# Changing a nanobody against a DUF722 domain-containing protein

A surface that mixes charged and greasy side chains poses a chemical problem: a binder must cover the nonpolar patches without stranding charges away from water. The site considered here, on a DUF722 domain-containing protein, was largely helical, with lysines, aspartates and histidines set among leucines and aromatic rings. The binder was a nanobody of 113 residues. All structures and binding effects described here were computed, and none was measured.

Target sequence: MSKRLRQAHYKLIEDELRYYHSTKKEMLEKRANIVMGSMHQEFRDENQGGSSSGQISNEVEQRVMLLQMDREIQRMSNTVRAIDTVLSTLSDEDKQLVHFRYWDRSRPTWTWIACKLNISESTAKRKRKEIIYKIAERLGY

Starting nanobody: EVQLVESGGGVVQPGGSLRLSCVASRILVRDYDMAWYRQTPGNQRDWLATIYSTGSTAYADSVKGRFTVSRDNAKNTVYLQMNSLRPEDTALYYCRDYVLDYWGQGTLVTVSS

In silico complex, binder last:
């Protein structure tokens, strides 16, 4: 028996699907900023040979910043990973449904999507709900 | 600037095959979801196939079983293998990066006798 999902969580997951590619972009950018910062810090330490006036007072602030960025990346990564896992289990029809519903810039109607997939509109909406519930389960809702 | 360059288009007879290539610059194709689209005059671009960064793939019904999307990370290239080509496959074919929303210039495929 499927666990009923609260409406607020259902809408949240739909938003995460809609913004899935934007989230991946933000993750890549934030991860690149952390790597550049770490490489820059390591390079500076090697070249300076331990010379570090004022460096100790900035290390705590820099570590707090990196931990906050890491936690943000972790949250985004968990969401993206959950979606990726569910996508990998979907039939080709359900993958097409997700693409047309959430990632097609033409923003097709349910009627168009159902026609394109040769299924009823109610079947298409039921399949969407099942996909949302699979993602919710991966995220612990 | 990210640049996507399609190639491999040409003229082919019905039933023939072509392999399209999309070479990317300034991004690694392994990190991005990449897709193929096609467009005929007067129509919107039609989605054909996607290869996700995970390696998973998705296809539109119109090309499923005939077209295969793949990638070669060492060459930073995404491919579209097109088999059993039909006259209705005649179109300008585009590569797209979903994450940064870049498009290539397109490569023309003509299927005619």
């Amino acid at each position: 028996m499927s666990k009923r999902l609260r409406q607020a969580h259902y809408k949240l997951i739909e938003d995460e699907l809609r913004y899935y590619h934007s989230t991946k972009k933000e993750m890549l950018e934030k991860r690149a900023n952390i790597v550049m910062g770490s490489m820059h810090q390591e390079f500076r330490d090697e070249n300076q040979g331990g010379s570090s006036s004022g460096q100790i007072s900035n290390e705590v602030e820099q570590r707090v910043m990196l931990l906050q960025m890491d936690r943000e990346i972790q949250r985004m990564s968990n969401t993206v990973r959950a979606i990726d896992t569910v996508l990998s289990t979907l039939s080709d029809e359900d993958k097409q449904l997700v693409h047309f519903r959430y990632w097609d810039r033409s923003r097709p109607t349910w009627t168009w999507i159902a026609c394109k997939l040769n299924i009823s509109e109610s079947t298409a909406k039921r399949k969407r709900k099942e996909i949302i519930y699979k993602i919710a389960e991966r995220l612990g809702y | 600037e990210v640049q996507l360059v399609e190639s491999g288009g040409g003229v082919v007879q019905p039933g023939g095959s072509l392999r399209l290539s999309c070479v990317a610059s300034r991004i690694l194709v392994r990190d991005y979801d990449m897709a193929w689209y096609r467009q005929t005059p007067g129509n919107q671009r039609d989605w054909l196939a996607t290869i996700y960064s995970t390696g998973s793939t998705a296809y539109a019904d119109s090309v499923k079983g005939r077209f295969t999307v793949s990638r070669d990370n060492a060459k930073n290239t995404v491919y579209l293998q097109m088999n059993s080509l039909r006259p209705e496959d005649t179109a300008l074919y585009y590569c797209r990066d979903y994450v940064l929303d870049y498009w290539g210039q397109g490569t023309l495929v003509t299927v005619s006798s």

Numbering runs sequentially along each chain, without an antibody scheme, and CDR1 to CDR3 are the nanobody's variable loops. Each mutant was made from, and compared with, the best design so far, called the parent sequence.

## p.Tyr59Lys

Tyr59 lay in CDR2 and had no assignable contacts, because the starting nanobody could not be placed reliably on the target. In the prediction, p.Tyr59Lys seemed to help, and the mutant became the parent sequence. The complex now had a defined arrangement, yet Lys59 only grazed target Gln96, too little contact to explain the gain.

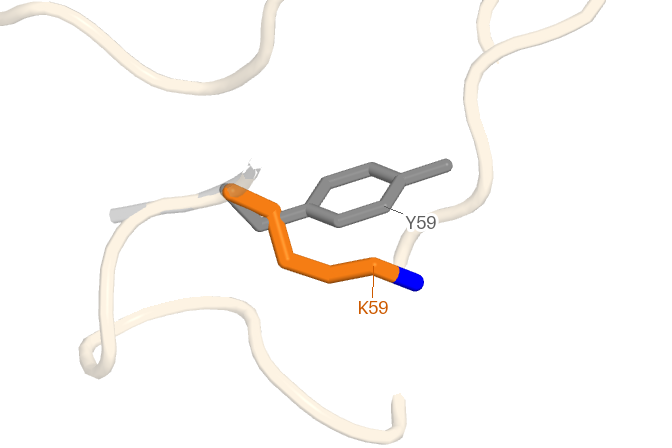
Close-up of p.Tyr59Lys, with no target residue near enough to draw; in the close-ups, old side chains are gray, new ones orange and target residues blue. These views use one predicted model apiece and draw its polar contacts as dashes; the discussion ignores those that don't recur across predictions.

## p.Asp33Ala + p.Ser53Asn + p.Tyr98Glu

Asp33 in CDR1 packed against and hydrogen-bonded to target His21, and formed a salt bridge with target Lys24. Ser53 in CDR2 hydrogen-bonded to the same lysine, while Tyr98 in CDR3 lay against target His21 and His99, hydrogen-bonding to the latter. The computed verdict was severely detrimental, and the mutant was discarded. No dependable binding geometry remained. Altering both polar partners of Lys24 may have been costly, but the three changes could not be separated.

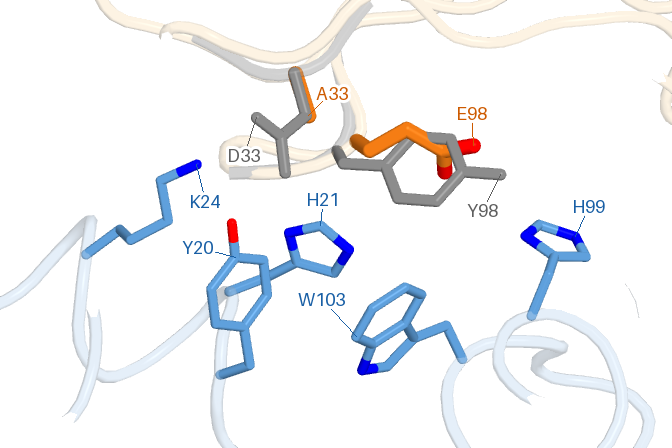
Close-up of p.Tyr98Glu and p.Asp33Ala with target Tyr20, His21, Lys24, His99 and Trp103.

## p.Asp33Asn + p.Tyr98Asn + p.Val99Trp

This mutant replaced Asp33 and Tyr98, which both touched target His21, along with Val99, a CDR3 residue resting on target Lys24 and Lys25. The changes made predicted binding much weaker and were not kept. The nanobody's position became uncertain. Lost charge at 33, a lost ring at 98 or added bulk at 99 could each have contributed.

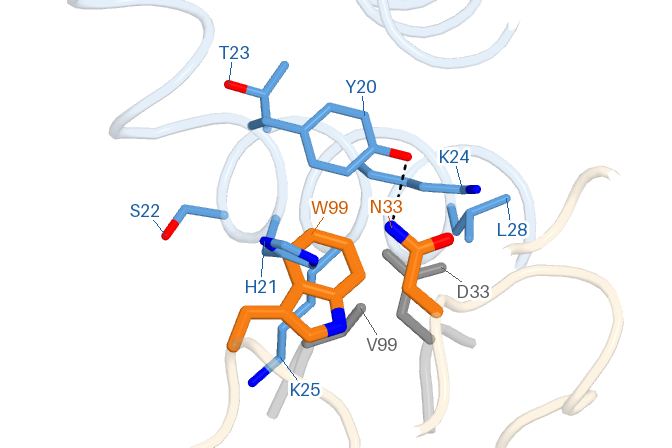
Close-up of p.Val99Trp and p.Asp33Asn with target Tyr20, His21, Lys24, Lys25 and Leu28 among the residues drawn.

## p.Tyr32Thr + p.Asp33Glu + p.Thr54Val

Tyr32 in CDR1 packed against target Leu28, Asp33 engaged target His21 and Lys24, and Thr54 in CDR2 rested on target Asp84. Given these changes, the model expected diminished binding, so the parent sequence stood.

Glu33 kept the salt bridge and touched target Tyr20, His21 and Lys24, and Val54 still met Asp84. However, Thr32 found no lasting partner, and the hydrogen bonds from binder position 33 to His21 and from Tyr98 to His99 disappeared. Preserving the charge pair apparently did not make up for the other losses.

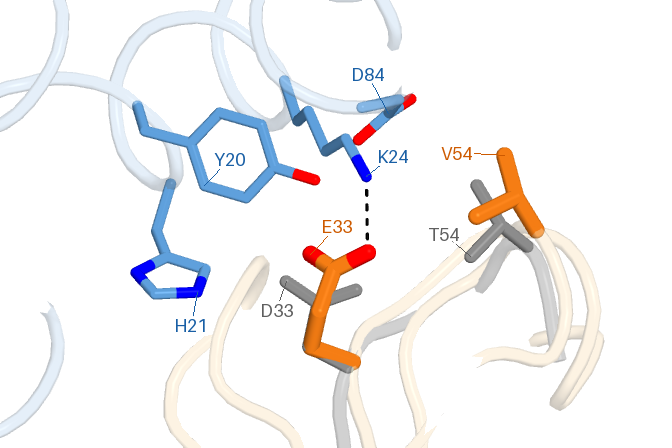
Close-up of p.Asp33Glu and p.Thr54Val with target Tyr20, His21, Lys24 and Asp84.

## p.Leu100Asn

Leu100 in CDR3 packed against target Lys25. Once asparagine was introduced, the nanobody became a weaker binder in the prediction, and the change was set aside. Asn100 hydrogen-bonded to Lys25 and binder Asp101 gained contact with target Arg105, but binder Val99 lost its packing on target Lys24. In this parent sequence, that loss may have outweighed the new bond.

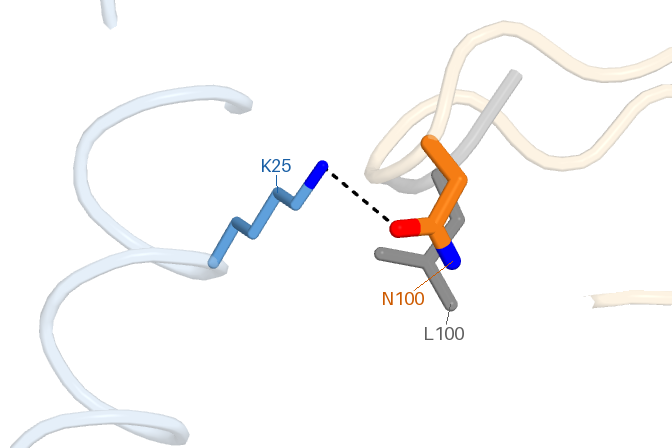
Close-up of p.Leu100Asn with target Lys25.

## p.Lys59Asn

Lys59 had only a glancing contact with target Gln96. The p.Lys59Asn mutant probably bound worse, according to the calculation, and was dropped. Asn59 formed a backbone-mediated hydrogen bond with Gln96, so the contacts offered no explanation for the decline.

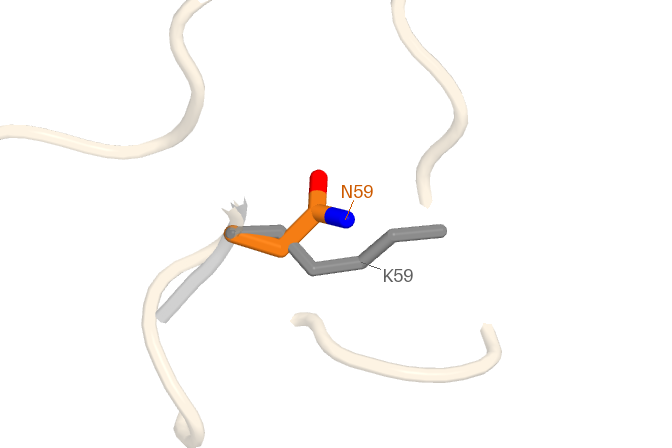
Close-up of p.Lys59Asn, with no target residue near enough to draw.

## p.Leu28Ile + p.Lys59Tyr + p.Tyr98Glu

The binder's own Leu28, in CDR1, had no persistent contact with the target. Lys59 brushed target Gln96, and Tyr98 spanned target His21 and His99. Together the changes seemed to help predicted binding, and all three entered the parent sequence.

Ile28 likewise made no lasting contact, the restored Tyr59 only brushed Gln96, and Glu98 packed against His21 alone. Elsewhere, framework Lys64 gained contact with target Asp92, while Ser53 lost its hydrogen bond to target Lys24. An acid at 98 might suit this lysine- and histidine-rich surface, although no single change could be credited.

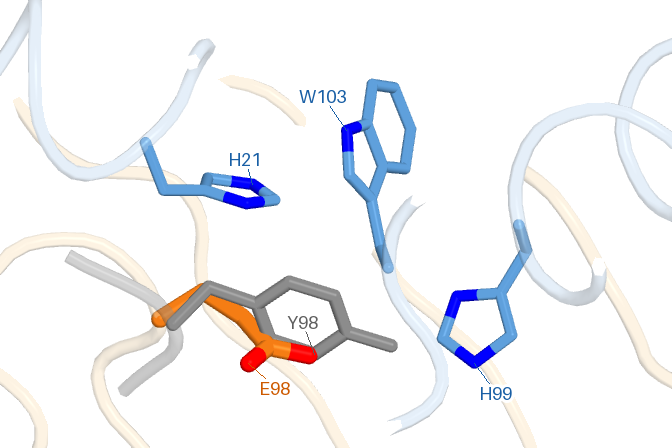
Close-up of p.Tyr98Glu with target His21, His99 and Trp103.

## p.Thr54Gly

Thr54 packed against target Asp84. The computed verdict on p.Thr54Gly was strongly detrimental, and threonine stayed. The mutant had no reliable placement on the target. Glycine removes the side chain and frees the backbone, so it may have both erased a contact and loosened CDR2.

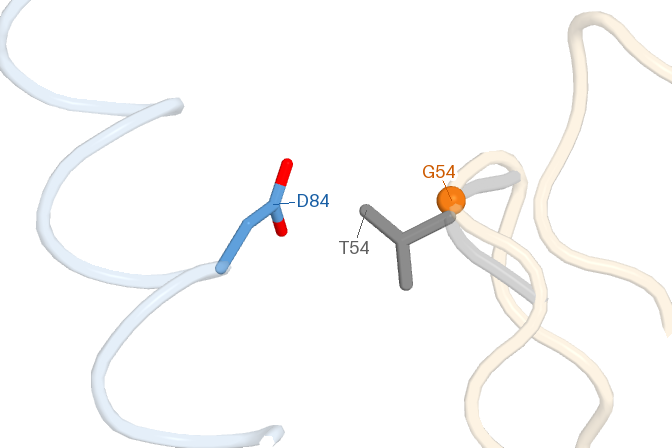
Close-up of p.Thr54Gly with target Asp84.

## p.Asp33Phe

Asp33 touched target His21 and paired with the positive charge of target Lys24. The p.Asp33Phe change made predicted binding far weaker and was rejected. The complex lost its defined geometry, plausibly because a bulky, neutral ring could not replace the salt bridge. This fitted the earlier mutants: those with alanine or asparagine here also lost their placement, whereas the one with glutamate kept it, though all carried other changes.

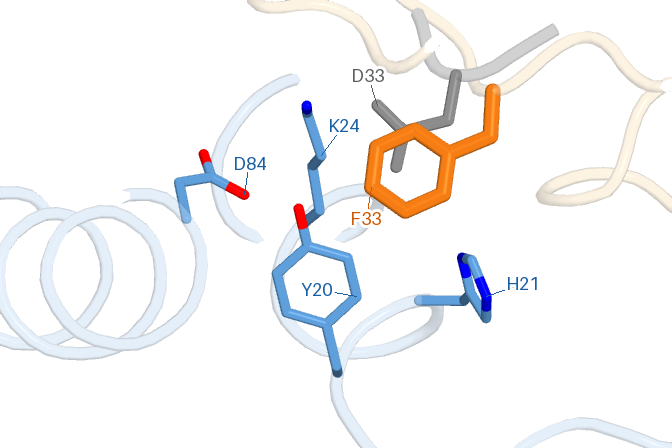
Close-up of p.Asp33Phe with target Tyr20, His21, Lys24 and Asp84.

## p.Glu98Gln

Glu98 lay against target His21. Given p.Glu98Gln, the model expected poorer binding, and glutamate was retained. Gln98 kept the packing and even added a hydrogen bond to His21. Because the two side chains have nearly the same shape, the comparison suggested that negative charge was worth more here than that bond.

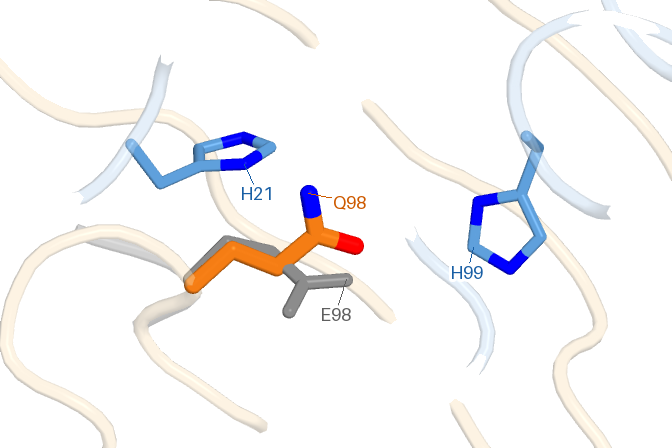
Close-up of p.Glu98Gln with target His21 and His99.

## p.Glu98Pro

The same glutamate beside target His21 was next replaced by proline. With this change the nanobody became a much weaker binder in the model, and the parent sequence was unchanged. No trustworthy arrangement emerged. Besides removing the charge, proline restricts the backbone and may have distorted CDR3.

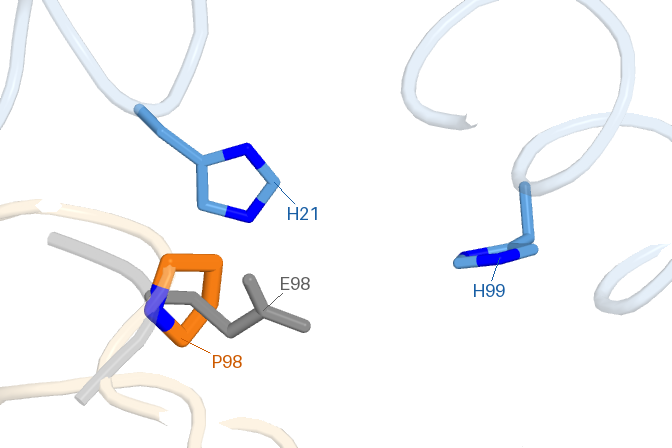
Close-up of p.Glu98Pro with target His21 and His99.

## p.Tyr59Met

Tyr59 made only marginal contact with target Gln96. The p.Tyr59Met mutant was predicted to bind about equally well, so tyrosine remained. Met59 was just as peripheral, which may explain the tolerance, although the earlier effects of lysine and asparagine showed that the position was not always neutral.

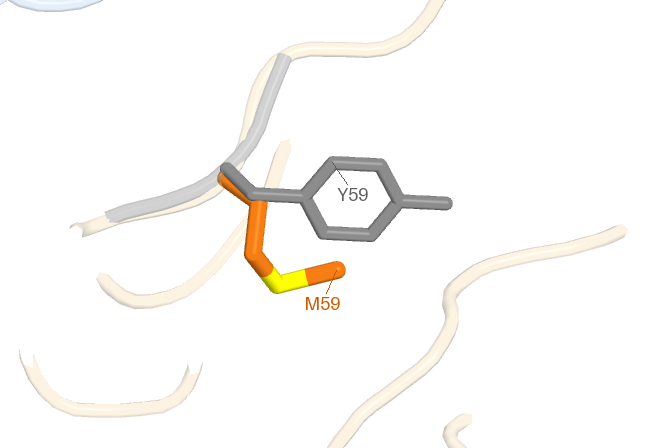
Close-up of p.Tyr59Met, with no target residue near enough to draw.

## p.Glu98Ile

Here Glu98, which packed on target His21, gave way to a branched hydrocarbon. The p.Glu98Ile change seemed to hurt predicted binding badly and was not adopted. Ile98 still packed against His21, so contact alone was insufficient. Isoleucine lacks both the charge of glutamate and the polar tip of glutamine or tyrosine, which probably suited the nearby histidines better.

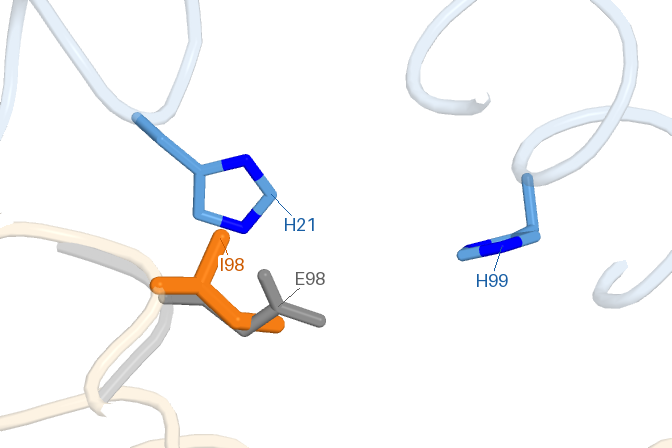
Close-up of p.Glu98Ile with target His21 and His99.

## p.Leu100Asn with Ile28, Tyr59 and Glu98 present

Leu100 still rested on target Lys25 in the current parent sequence. The computed verdict on p.Leu100Asn was beneficial, and the change was carried forward.

Asn100 hardly reached Lys25, but binder Ser53 regained its hydrogen bond to target Lys24, and Val99 kept its packing on that lysine. The benefit was therefore probably indirect. The same change had given opposite predictions in two backgrounds, each time in step with a gain or loss at Lys24.

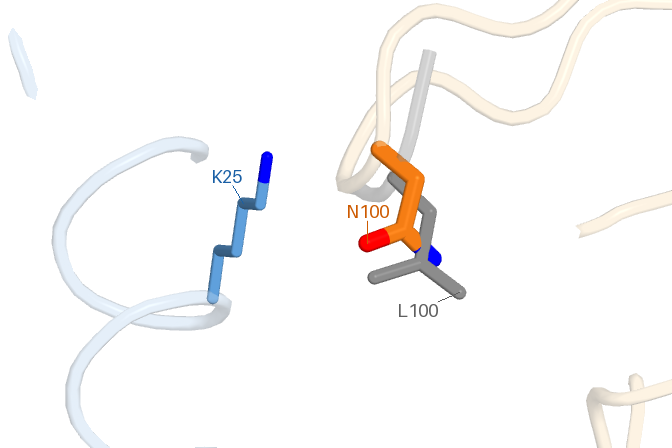
Close-up of p.Leu100Asn with target Lys25.

## p.Tyr52Ser

Tyr52 in CDR2 packed against target Leu87 and Trp103. The p.Tyr52Ser change made predicted binding much weaker, and tyrosine was kept. The nanobody could no longer be positioned with confidence. Serine retains a hydroxyl but lacks the ring, which was probably needed to cover this hydrophobic patch.

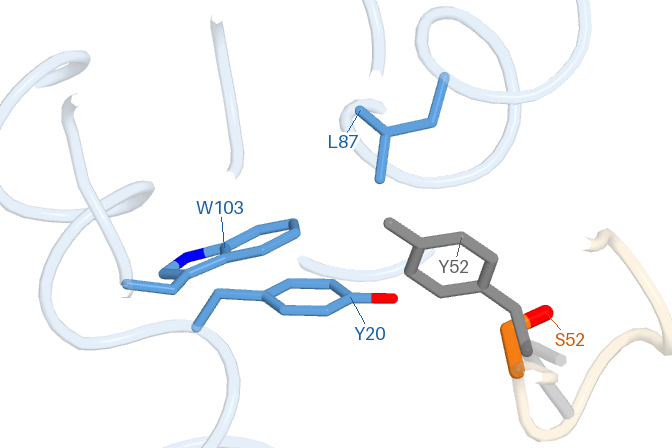
Close-up of p.Tyr52Ser with target Tyr20, Leu87 and Trp103.

## p.Val99Pro + p.Asn100His + p.Asp101Asn

In CDR3, Val99 lay on target Lys24 and Lys25, Asn100 skimmed Lys25, and Asp101 formed a salt bridge with target Arg105. Given all three changes, the model expected greatly diminished binding, and none was kept. The binding geometry became uncertain. Proline may have bent the loop, and Asn101 could not form the salt bridge, but the individual effects were unresolved.

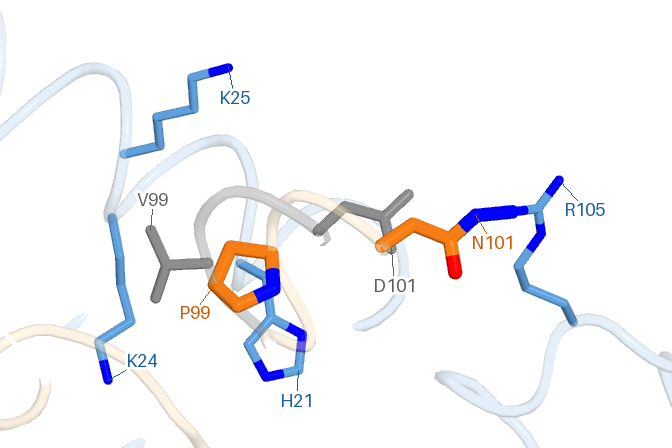
Close-up of p.Val99Pro and p.Asp101Asn with target His21, Lys24, Lys25 and Arg105.

## p.Val99Thr

Val99 packed against target Lys24 and Lys25. Once threonine was introduced, the nanobody became a far weaker binder in the prediction, so valine remained. Thr99 touched the same lysines. Threonine resembles valine with a hydroxyl in place of a methyl, and a lysine is hydrocarbon for most of its length. The position therefore probably needed a nonpolar surface despite its charged neighbors.

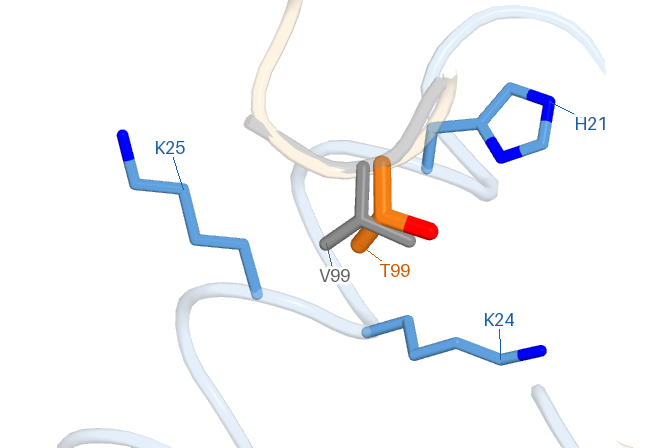
Close-up of p.Val99Thr with target His21, Lys24 and Lys25.

## p.Ala58Asp

Ala58 in CDR2 packed against target Lys95. The p.Ala58Asp mutant was predicted to bind much worse and was discarded. It had no dependable placement. Although an acid can pair with lysine, this one may have been too large for the space or repelled by nearby target Asp92.

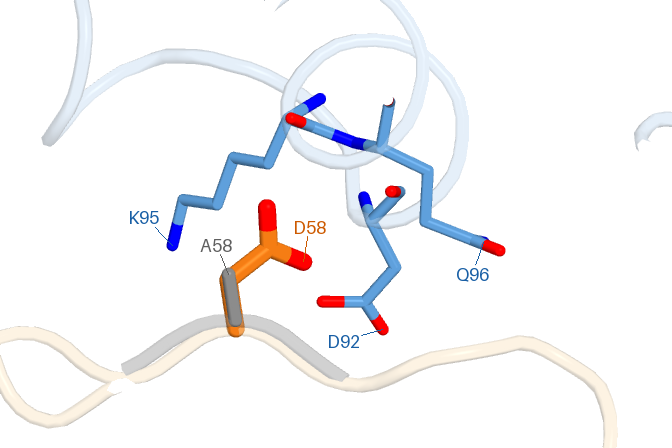
Close-up of p.Ala58Asp laid onto the parent sequence's pose, with target Asp92, Lys95 and Gln96.

## The resulting design

The best design carried p.Leu28Ile + p.Tyr98Glu + p.Leu100Asn, with position 59 back at its original tyrosine. It was predicted to bind far better than the starting nanobody, through a confidently modelled interface.

Final nanobody: EVQLVESGGGVVQPGGSLRLSCVASRIIVRDYDMAWYRQTPGNQRDWLATIYSTGSTAYADSVKGRFTVSRDNAKNTVYLQMNSLRPEDTALYYCRDEVNDYWGQGTLVTVSS

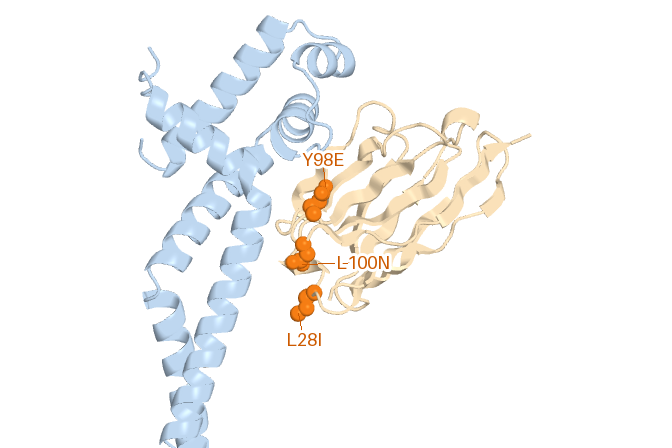
The whole final complex, with the target pale blue, the binder pale orange and side chains that differ from the start as orange spheres.

## What this target wants from a binder

Around target His21, Lys24 and Lys25, the predictions favored aspartate at binder position 33 for the salt bridge to Lys24, glutamate at 98 beside His21, and nonpolar valine at 99 against both lysines. Asparagine was preferred to leucine at 100 only in the later background. In CDR2 they favored an aromatic ring at 52 over target Leu87 and Trp103, threonine at 54 against Asp84, and a small, neutral residue at 58 against Lys95. Position 59 accepted tyrosine or methionine.

Other modelled contacts were never tested singly. Binder Tyr32 covered target Leu28, Ser53 hydrogen-bonded to Lys24, Ser56 and Thr57 hydrogen-bonded to Lys95, and Asp101 paired with Arg105, though binder Arg96 brought a like charge close to that arginine. From the framework, Trp47 packed on target Gln96, His99 and Phe100, Asp61 hydrogen-bonded to Gln96, and Lys64 formed a salt bridge with Asp92.

The predictions disfavored removing the acid at 33 or 98, stripping down the side chain at 52 or 54, putting proline at 98, and placing threonine at 99 or aspartate at 58. A new hydrogen bond was not enough to improve predicted binding, and a nearby lysine did not always call for a polar partner.